# Recognition of a UPF0102 protein by a helical minibinder

The starting design was an 85-residue minibinder that laid two helices against UPF0102 protein EOI86_13195, from Alphaproteobacteria.

Target sequence: MSDTRKQAERRGRWAETFAFLYLVAKGYRPVARRLKTPVGELDLVMRRGEILAVVEVKARPSLDLAAEAISPRQWQRLMRAVEWLTAGRPALARLAIRFDAVLVSGVSIRHVKDAWRP

Starting binder sequence: MDKKEYLKEMKEDYKEDKEEFKYALRLLKKRLKKLKSEDGSEENKKEVKRFEKVLKFLEKIVKEFLEEQLEEIKEFEEEFEEEEQ

Modelled complex:
């Protein structure tokens, strides 16, 4: 395992923690963190009002690079994962699902609501 | 993944999350301490009070989330033990 891969993993884990705290401070409540599903892993699932936000977190040296790191294939996988999550949970299935991104660069955080529409 | 391995992973995830939140909250506390040591202007004092309020709220929500994760682990353990009887 290269040191670069370990550094990227650690950056990603801390970015998720900061994103979690940042969204809570904005009034979101946590539903799940690093949830493993048969079709993929969800970074953060947060709720605010009638919105269930599926949040993908990306950390890069700049916010522009972080925005480029989220591919359409990744978003499609997140859609399948949240469909699995809500299938057996009526309280979550009633909520409007929104796919968001949280982009992290050092101490800078940008929350992009509705970053992807299927 | 069998149920024993899944339970072990749940416990490891909980431990890692707890340590990560502990570290992140400690960094915020250090930032608050630095802010308190700066200029004592009324604007700075208001910022300190706001930061303290947000930090306390974050600690509460993190505590509640971790307690929910731990309860899920306990419920899974009970179901696993019942299946083995």
């Amino acid at each position: 395992m290269s040191d670069t891969r370990k550094q990227a993993e650690r950056r990603g884990r801390w970015a998720e923690t900061f994103a979690f705290l940042y969204l809570v401070a904005k009034g979101y409540r946590p539903v799940a963190r690093r949830l493993k599903t048969p079709v993929g892993e969800l970074d953060l699932v947060m709720r605010r009002g009638e919105i269930l936000a599926v949040v993908e977190v990306k950390a890069r040296p700049s916010l522009d690079l972080a925005a480029e790191a989220i591919s359409p294939r990744q978003w499609q996988r997140l859609m399948r994962a949240v469909e699995w999550l809500t299938a057996g949970r009526p309280a979550l299935a009633r909520l409007a699902i929104r796919f968001d991104a949280v982009l992290v660069s050092g101490v800078s955080i940008r929350h992009v609501k509705d970053a992807w529409r299927p | 993944m069998d149920k024993k391995e899944y339970l072990k992973e749940m416990k490891e995830d909980y431990k890692e999350d707890k340590e990560e939140f502990k570290y992140a909250l400690r960094l915020l506390k250090k930032r608050l301490k630095k802010l308190k040591s700066e200029d004592g202007s009324e604007e700075n004092k208001k910022e300190v009070k706001r930061f303290e309020k947000v930090l306390k709220f974050l600690e509460k929500i993190v505590k509640e989330f971790l307690e929910e994760q731990l309860e899920e682990i306990k419920e899974f353990e009970e179901e696993f033990e019942e299946e083995e009887q």

All structures and binding effects described here came from computational prediction, not laboratory measurement.

On the binder's first helix, Asp13, Asp17 and Glu20 formed salt bridges with a basic patch comprising target Arg13, Arg33, Arg34 and Lys36, while binder Tyr23 rested on target Trp14. The binder's Phe21, together with Phe57, Leu58, Ile61 and Phe65 of its second helix, covered a largely nonpolar surface around target Phe20, Leu21, Val24 and Pro30.

Each variant was compared with the reference, the best design up to that point. Swaps were carried forward only where stated.

## 1. L58Y+E64D

In the second helix, binder Leu58 lay against target Leu21, Val24 and Ala25, while Glu64 had no lasting partner. The predicted verdict on binding was much worse. The variant could not be placed reliably on the target. Tyrosine may have been too bulky, although this pair did not separate the two swaps.

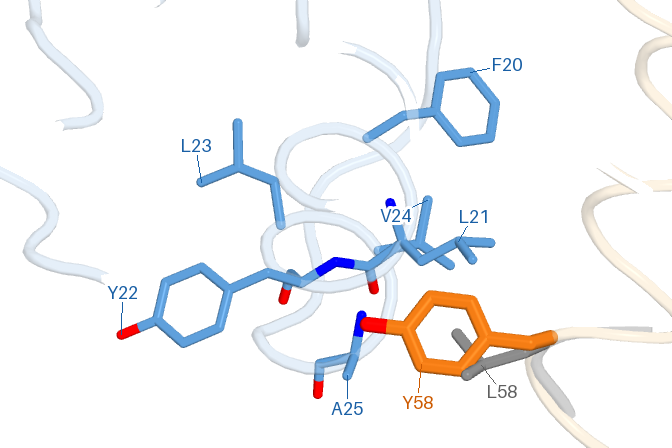
L58Y laid onto the earlier design's pose near target Leu21, Val24 and Ala25, with the old side chain gray, the new one orange and target residues blue. Here and below, any dashes link polar atoms that lie close in one sampled model; only those that persist from model to model count as bonds in the text.

## 2. D13W+D17N

Binder Asp13 formed a salt bridge with target Lys36, and Asp17 with target Arg33 and Arg34. When introduced together, the swaps impaired predicted binding. The tryptophan only grazed the two arginines and the asparagine hydrogen-bonded to target Arg33, while binder Ala24 gained contact with target Phe18. These contacts probably did not repay the lost charge pairing.

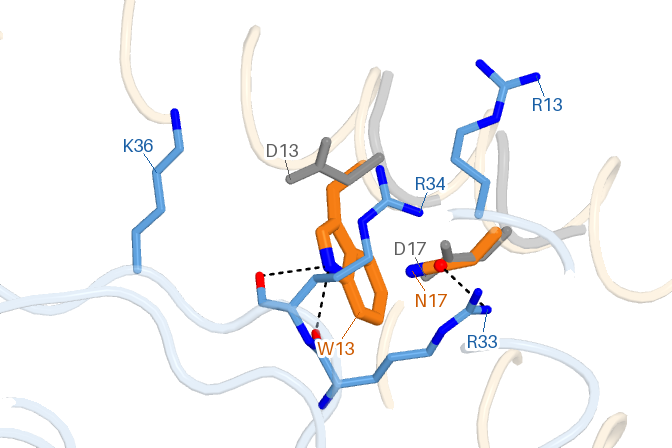
D13W+D17N beside target Arg13, Arg33, Arg34 and Lys36.

## 3. L58N

This swap put a polar amide where binder Leu58 had met target Leu21, Val24 and Ala25. With it, engagement was expected to weaken. Asn58 touched the first two and hydrogen-bonded to the target's Leu21 backbone, and binder Ala24 reached target Phe18. Contact with target Ala25 disappeared, so reduced nonpolar coverage may have mattered in this design.

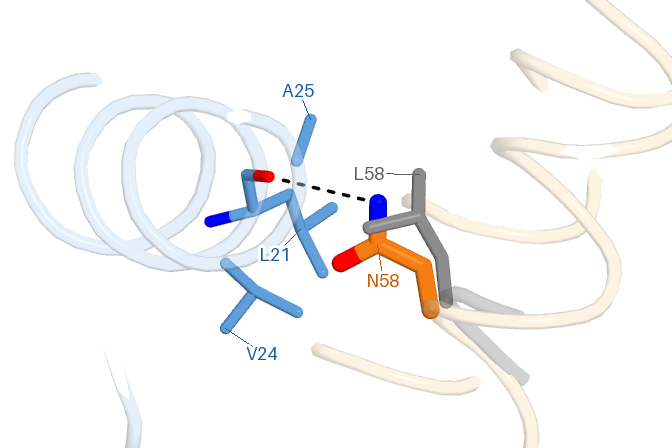
L58N beside target Leu21, Val24 and Ala25.

## 4. E20K

Binder Glu20 paired with target Arg13, Arg33 and Arg34, hydrogen-bonded to Thr17 and leaned on Trp14. As a variant of the reference, E20K was a far weaker predicted binder. No dependable bound arrangement emerged, plausibly because the arginines repelled the new positive charge.

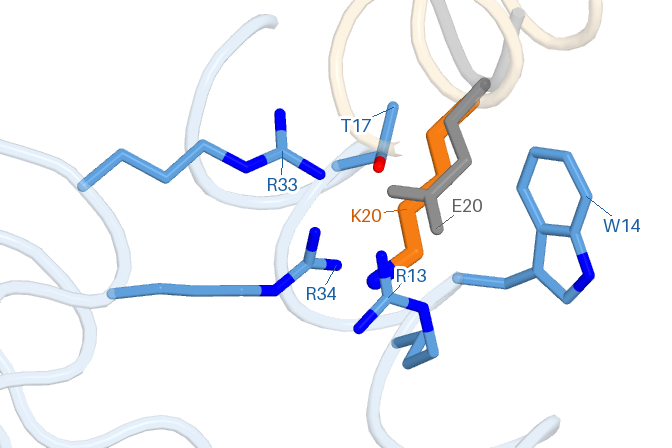
E20K laid onto the earlier design's pose, with target Arg13, Trp14, Thr17, Arg33 and Arg34.

## 5. E20I+I61L

Binder Glu20 faced the arginine cluster, and Ile61 sat against target Val24, Arg29 and Pro30. The computed verdict was a large loss of binding. The binder's placement became uncertain. Removing the acid seemed a likelier cause than exchanging two similar hydrocarbons, but neither swap was tested alone.

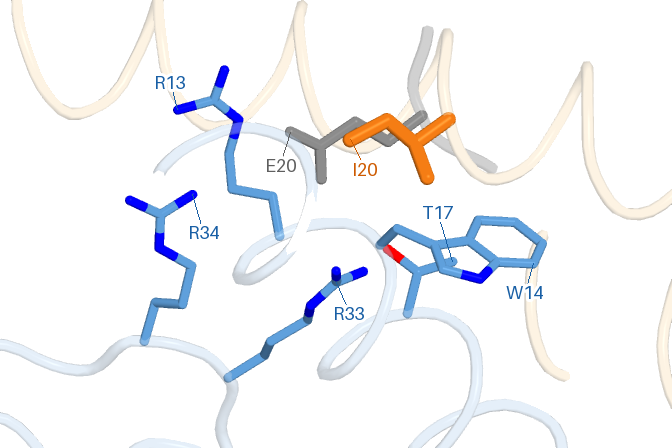
E20I among target Arg13, Trp14, Thr17, Arg33 and Arg34.

## 6. E16Q+E20I

The same replacement of the arginine-bound Glu20 was combined with a swap at binder Glu16, which had no persistent target contact. Introducing both severely impaired modelled binding. Again no reliable complex formed, and the shared swap pointed toward the missing charge at binder position 20.

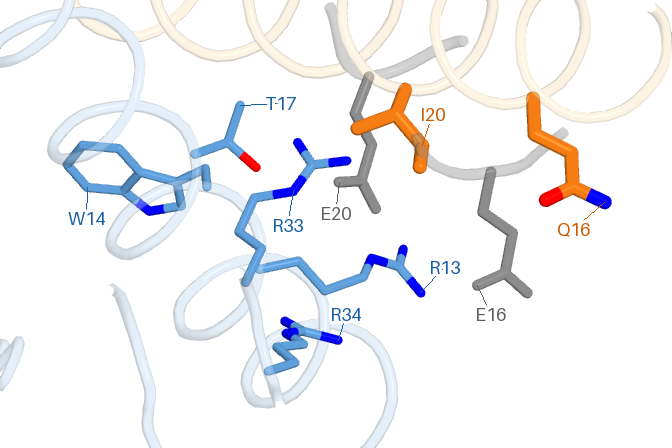
E16Q+E20I near target Arg13, Arg33 and Arg34.

## 7. L58Y

Here tyrosine alone replaced binder Leu58 against target Leu21, Val24 and Ala25. Once the binder took it on, engagement was expected to fall sharply. No convincing bound position remained. The tyrosine was thus sufficient for a loss like that of the first variant, probably because its ring crowded the target helix.

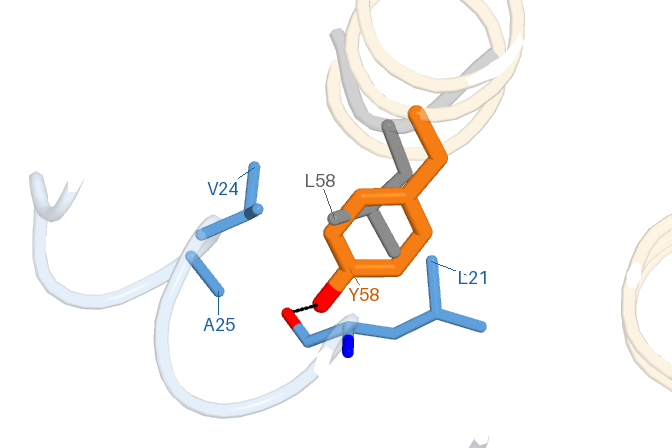
L58Y facing target Leu21, Val24 and Ala25.

## 8. E20D

This swap shortened binder Glu20, the partner of target Arg13, Trp14, Thr17, Arg33 and Arg34, by one methylene group. The variant was a stronger predicted binder and became the reference.

Asp20 retained only the salt bridge to target Arg13, while binder Glu16 gained one to target Arg34. The shorter acid may have let neighbouring carboxylates share the arginines more comfortably, even though it had fewer partners itself.

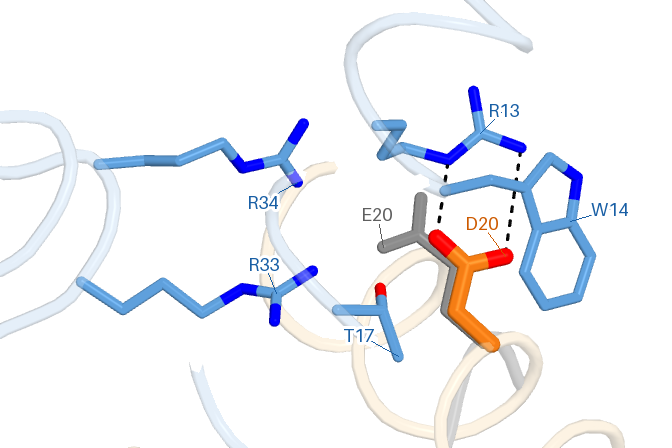
E20D among target Arg13, Trp14, Thr17, Arg33 and Arg34.

## 9. V62Y

Binder Val62, in the second helix, only brushed target Phe20 and Leu21. The predicted verdict on V62Y was much poorer binding. The complex lost its defined arrangement, perhaps because the large ring disturbed packing beside the nonpolar patch.

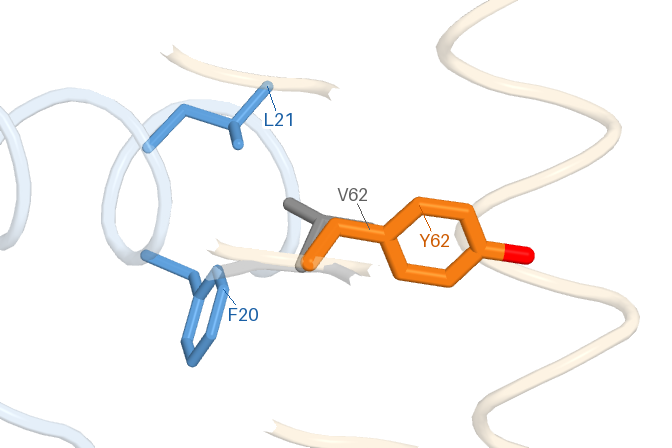
V62Y near target Phe20 and Leu21.

## 10. F21Y+F57A

Binder Phe21 nestled among target Thr17, Phe20, Leu21 and Arg33, and binder Phe57 covered target Val24 and Arg29. Together, the swaps greatly impaired computed binding. Tyr21 hydrogen-bonded to target Arg33 but lost Leu21, while Ala57 made no lasting contact. Either loss of hydrophobic packing could have been responsible.

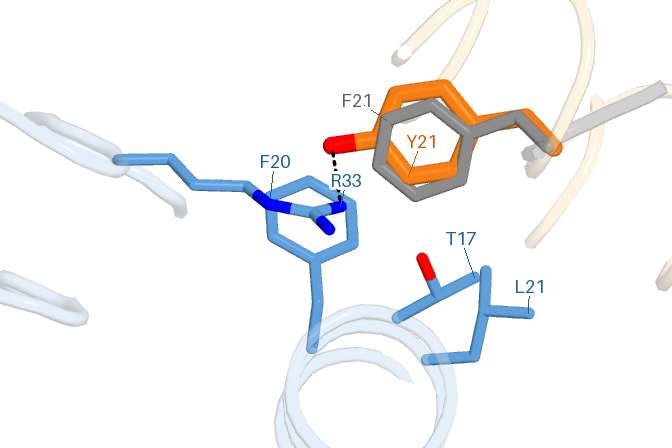
F21Y among target Thr17, Phe20, Leu21 and Arg33.

## 11. Y6W+D17L

In the first helix, binder Tyr6 touched target Lys36, and Asp17 bridged target Arg33 and Arg34. With these swaps, engagement was expected to suffer badly. Trp6 still met target Lys36 and Leu17 met target Arg33, but the salt bridges vanished. Packing of binder Glu9 against target Lys36, and of Phe21 against target Arg33, also disappeared. The lost acid was a plausible but unisolated cause.

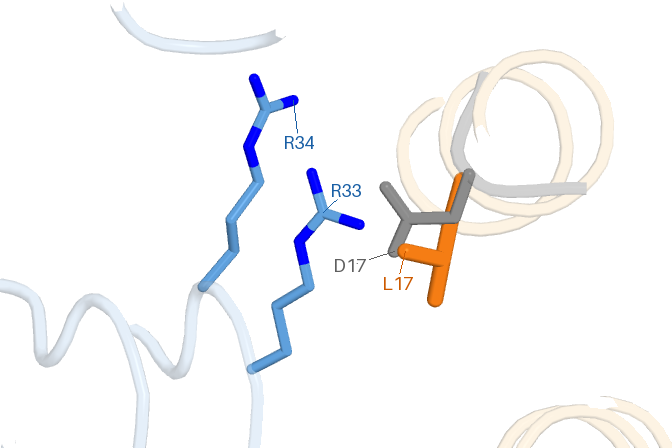
D17L beside target Arg33 and Arg34.

## 12. D20L

Binder Asp20 held a salt bridge to target Arg13. Its leucine variant was modelled as a far weaker binder than the reference. Leu20 lay against target Arg13 and Thr17, binder Glu9 paired with target Lys36, and binder Leu27 reached target Trp14. These additions apparently could not substitute for a negative charge at this position.

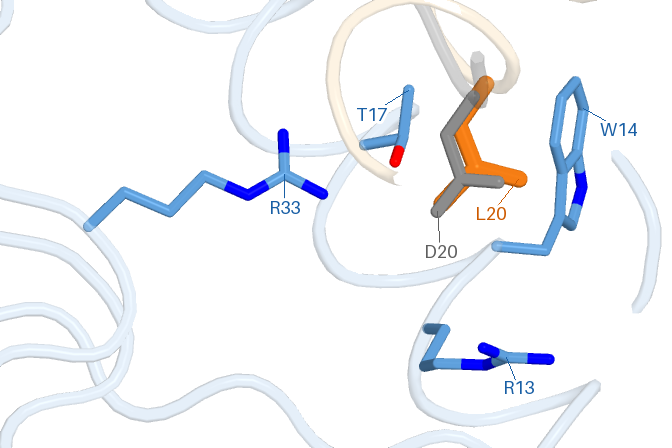
D20L beside target Arg13, Trp14, Thr17 and Arg33.

## 13. V62A

This swap trimmed binder Val62, which lightly touched target Phe20 and Leu21. The computed verdict was a steep decline in binding. No trustworthy placement was found, which such slight contacts did not explain. Since larger and smaller residues both fared poorly, valine may have supported the binder's own helix packing.

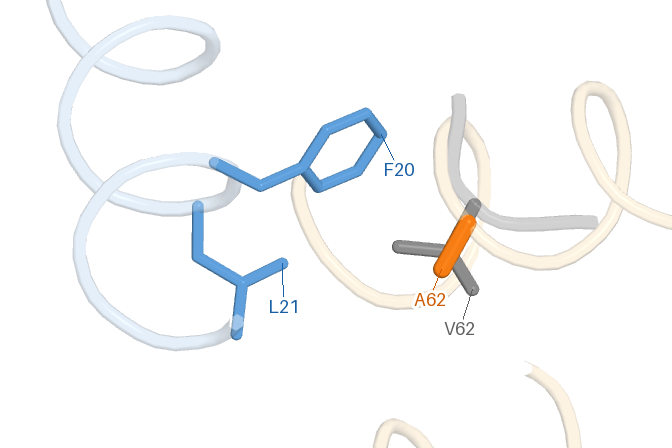
V62A near target Phe20 and Leu21.

## 14. E9W

Binder Glu9, in the first helix, rested against target Lys36. When introduced, E9W left predicted binding about the same and was not kept. Trp9 preserved that contact. Binder Asp13 and Glu16 switched their salt bridges to target Arg13, and binder Asp17 lost its bridge to target Arg34, so gains and losses may have cancelled.

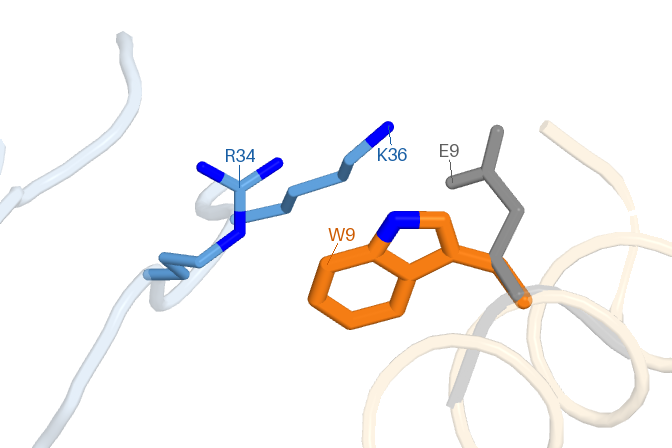
E9W beside target Arg34 and Lys36.

## 15. E16Y+F21W

Binder Glu16 paired with target Arg34, while Phe21 sat among target Thr17, Phe20, Leu21 and Arg33. A binder carrying both swaps was expected to engage far less well. Its position on the target was unresolved. A lost salt bridge, an oversized indole ring or both might have been responsible.

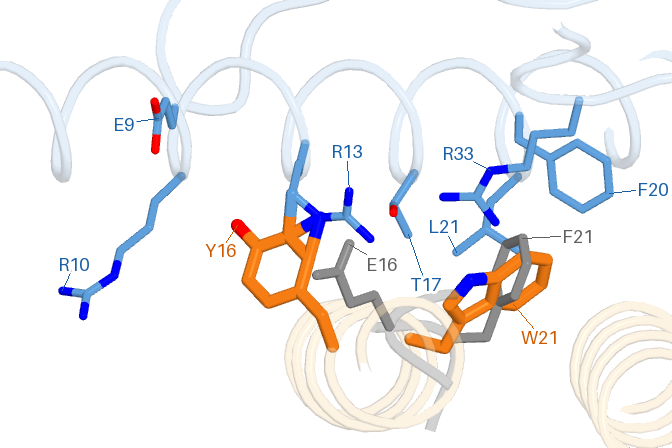
E16Y+F21W near target Arg13, Thr17, Phe20, Leu21 and Arg33.

## 16. E12R+D13I

Binder Glu12 had no regular target partner, whereas Asp13 made a backbone hydrogen bond with target Arg34 and a salt bridge with Lys36. This variant was a stronger predicted binder and became the reference, with E20D retained.

Ile13 packed against target Arg34, and binder Glu9 took over the bridge to target Lys36. Isoleucine may have suited the arginine's hydrocarbon stem. Binder Arg12 lay near that same arginine, a seemingly unfavorable meeting of like charges, but neither swap's contribution was isolated.

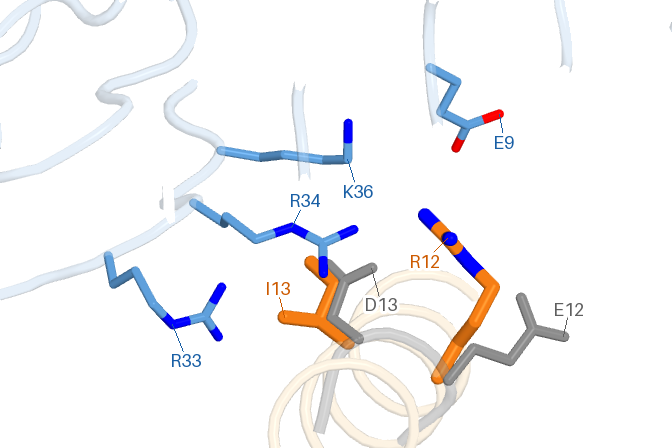
E12R+D13I near target Glu9, Arg33, Arg34 and Lys36.

## 17. D17W+F65Y

Binder Asp17 bridged target Arg33 and Arg34, and Phe65 contacted target Phe20, Pro30 and Arg33. The modelled verdict was greatly worsened binding. No credible bound arrangement remained. Replacing an acid with a bulky ring, or adding a hydroxyl to a mostly nonpolar site, could each have contributed.

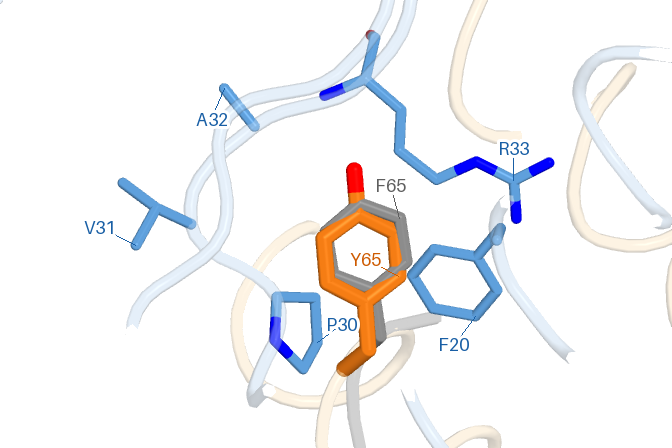
F65Y beside target Phe20, Pro30 and Arg33.

## 18. Y6I+A24S

Both first-helix residues made only glancing contacts, Tyr6 with target Leu35 and Lys36, and Ala24 with target Thr17 and Leu21. Introducing the swaps impaired predicted binding. Ile6 had no consistent partner, Ser24 skimmed target Trp14, Thr17 and Leu21, and binder Glu9 lost its packing against target Lys36. These small changes left the cause unclear.

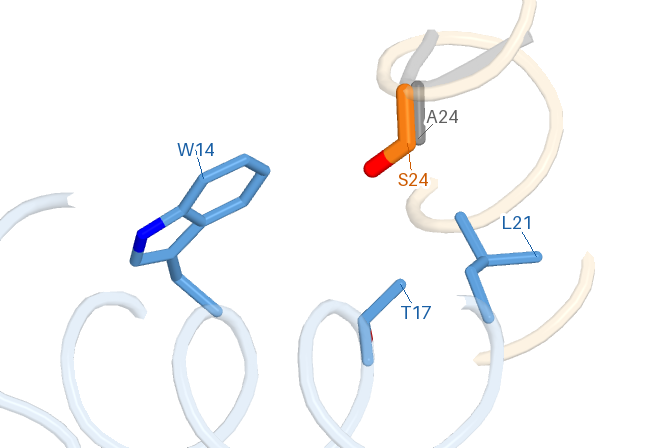
A24S near target Trp14, Thr17 and Leu21.

## 19. L58N

Asparagine again replaced binder Leu58 against target Leu21, Val24 and Ala25, now alongside E12R+D13I+E20D. Engagement was expected to be roughly preserved, and the reference stood. Asn58 repeated its hydrogen bond to the target's Leu21 backbone, and binder Ala24 again met target Phe18. This time binder Leu25 also reached target Leu21, possibly offsetting the cost seen in the third variant.

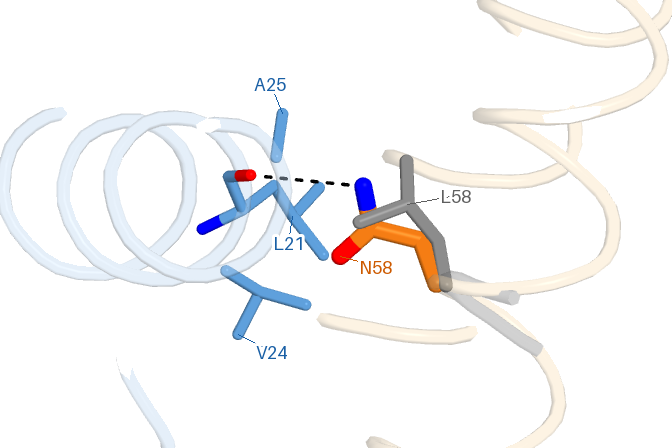
L58N facing target Leu21, Val24 and Ala25.

## The final design and what the target favored

The best design carried E12R+D13I+E20D. It had a confidently modelled interface and was predicted to bind far better than the starting design.

Final binder sequence: MDKKEYLKEMKRIYKEDKEDFKYALRLLKKRLKKLKSEDGSEENKKEVKRFEKVLKFLEKIVKEFLEEQLEEIKEFEEEFEEEEQ

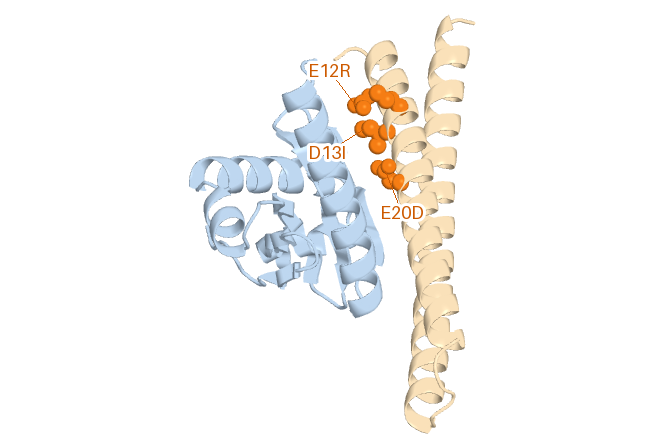
The final complex, with the target pale blue, the binder pale orange and the side chains changed by E12R+D13I+E20D as orange spheres.

The predictions favored acids on the binder's first helix, facing the target's arginines. Position 20 gave the clearest evidence: aspartate surpassed glutamate, and every variant with a nonpolar or positive residue there fared far worse. Asp17 also appeared worth keeping, although it was only ever replaced alongside another residue. Not every acid was required, since Arg12 and Ile13 were favored as a pair, with binder Glu9 and Glu16 supplying salt bridges to target Lys36 and Arg34.

Against the target's nonpolar surface, the favored design retained binder Phe21, Phe57, Leu58, Ile61 and Phe65, with Tyr23 on target Trp14. Evidence for the phenylalanines and Ile61 came only from paired swaps, and Tyr23 was never varied. Binder position 58 suited leucine and tolerated asparagine in one of two backgrounds, while position 62 preferred valine despite scarcely meeting the target. The predictions argued most directly against losing the acid at position 20, placing tyrosine at 58 or 62, and shrinking Val62 to alanine.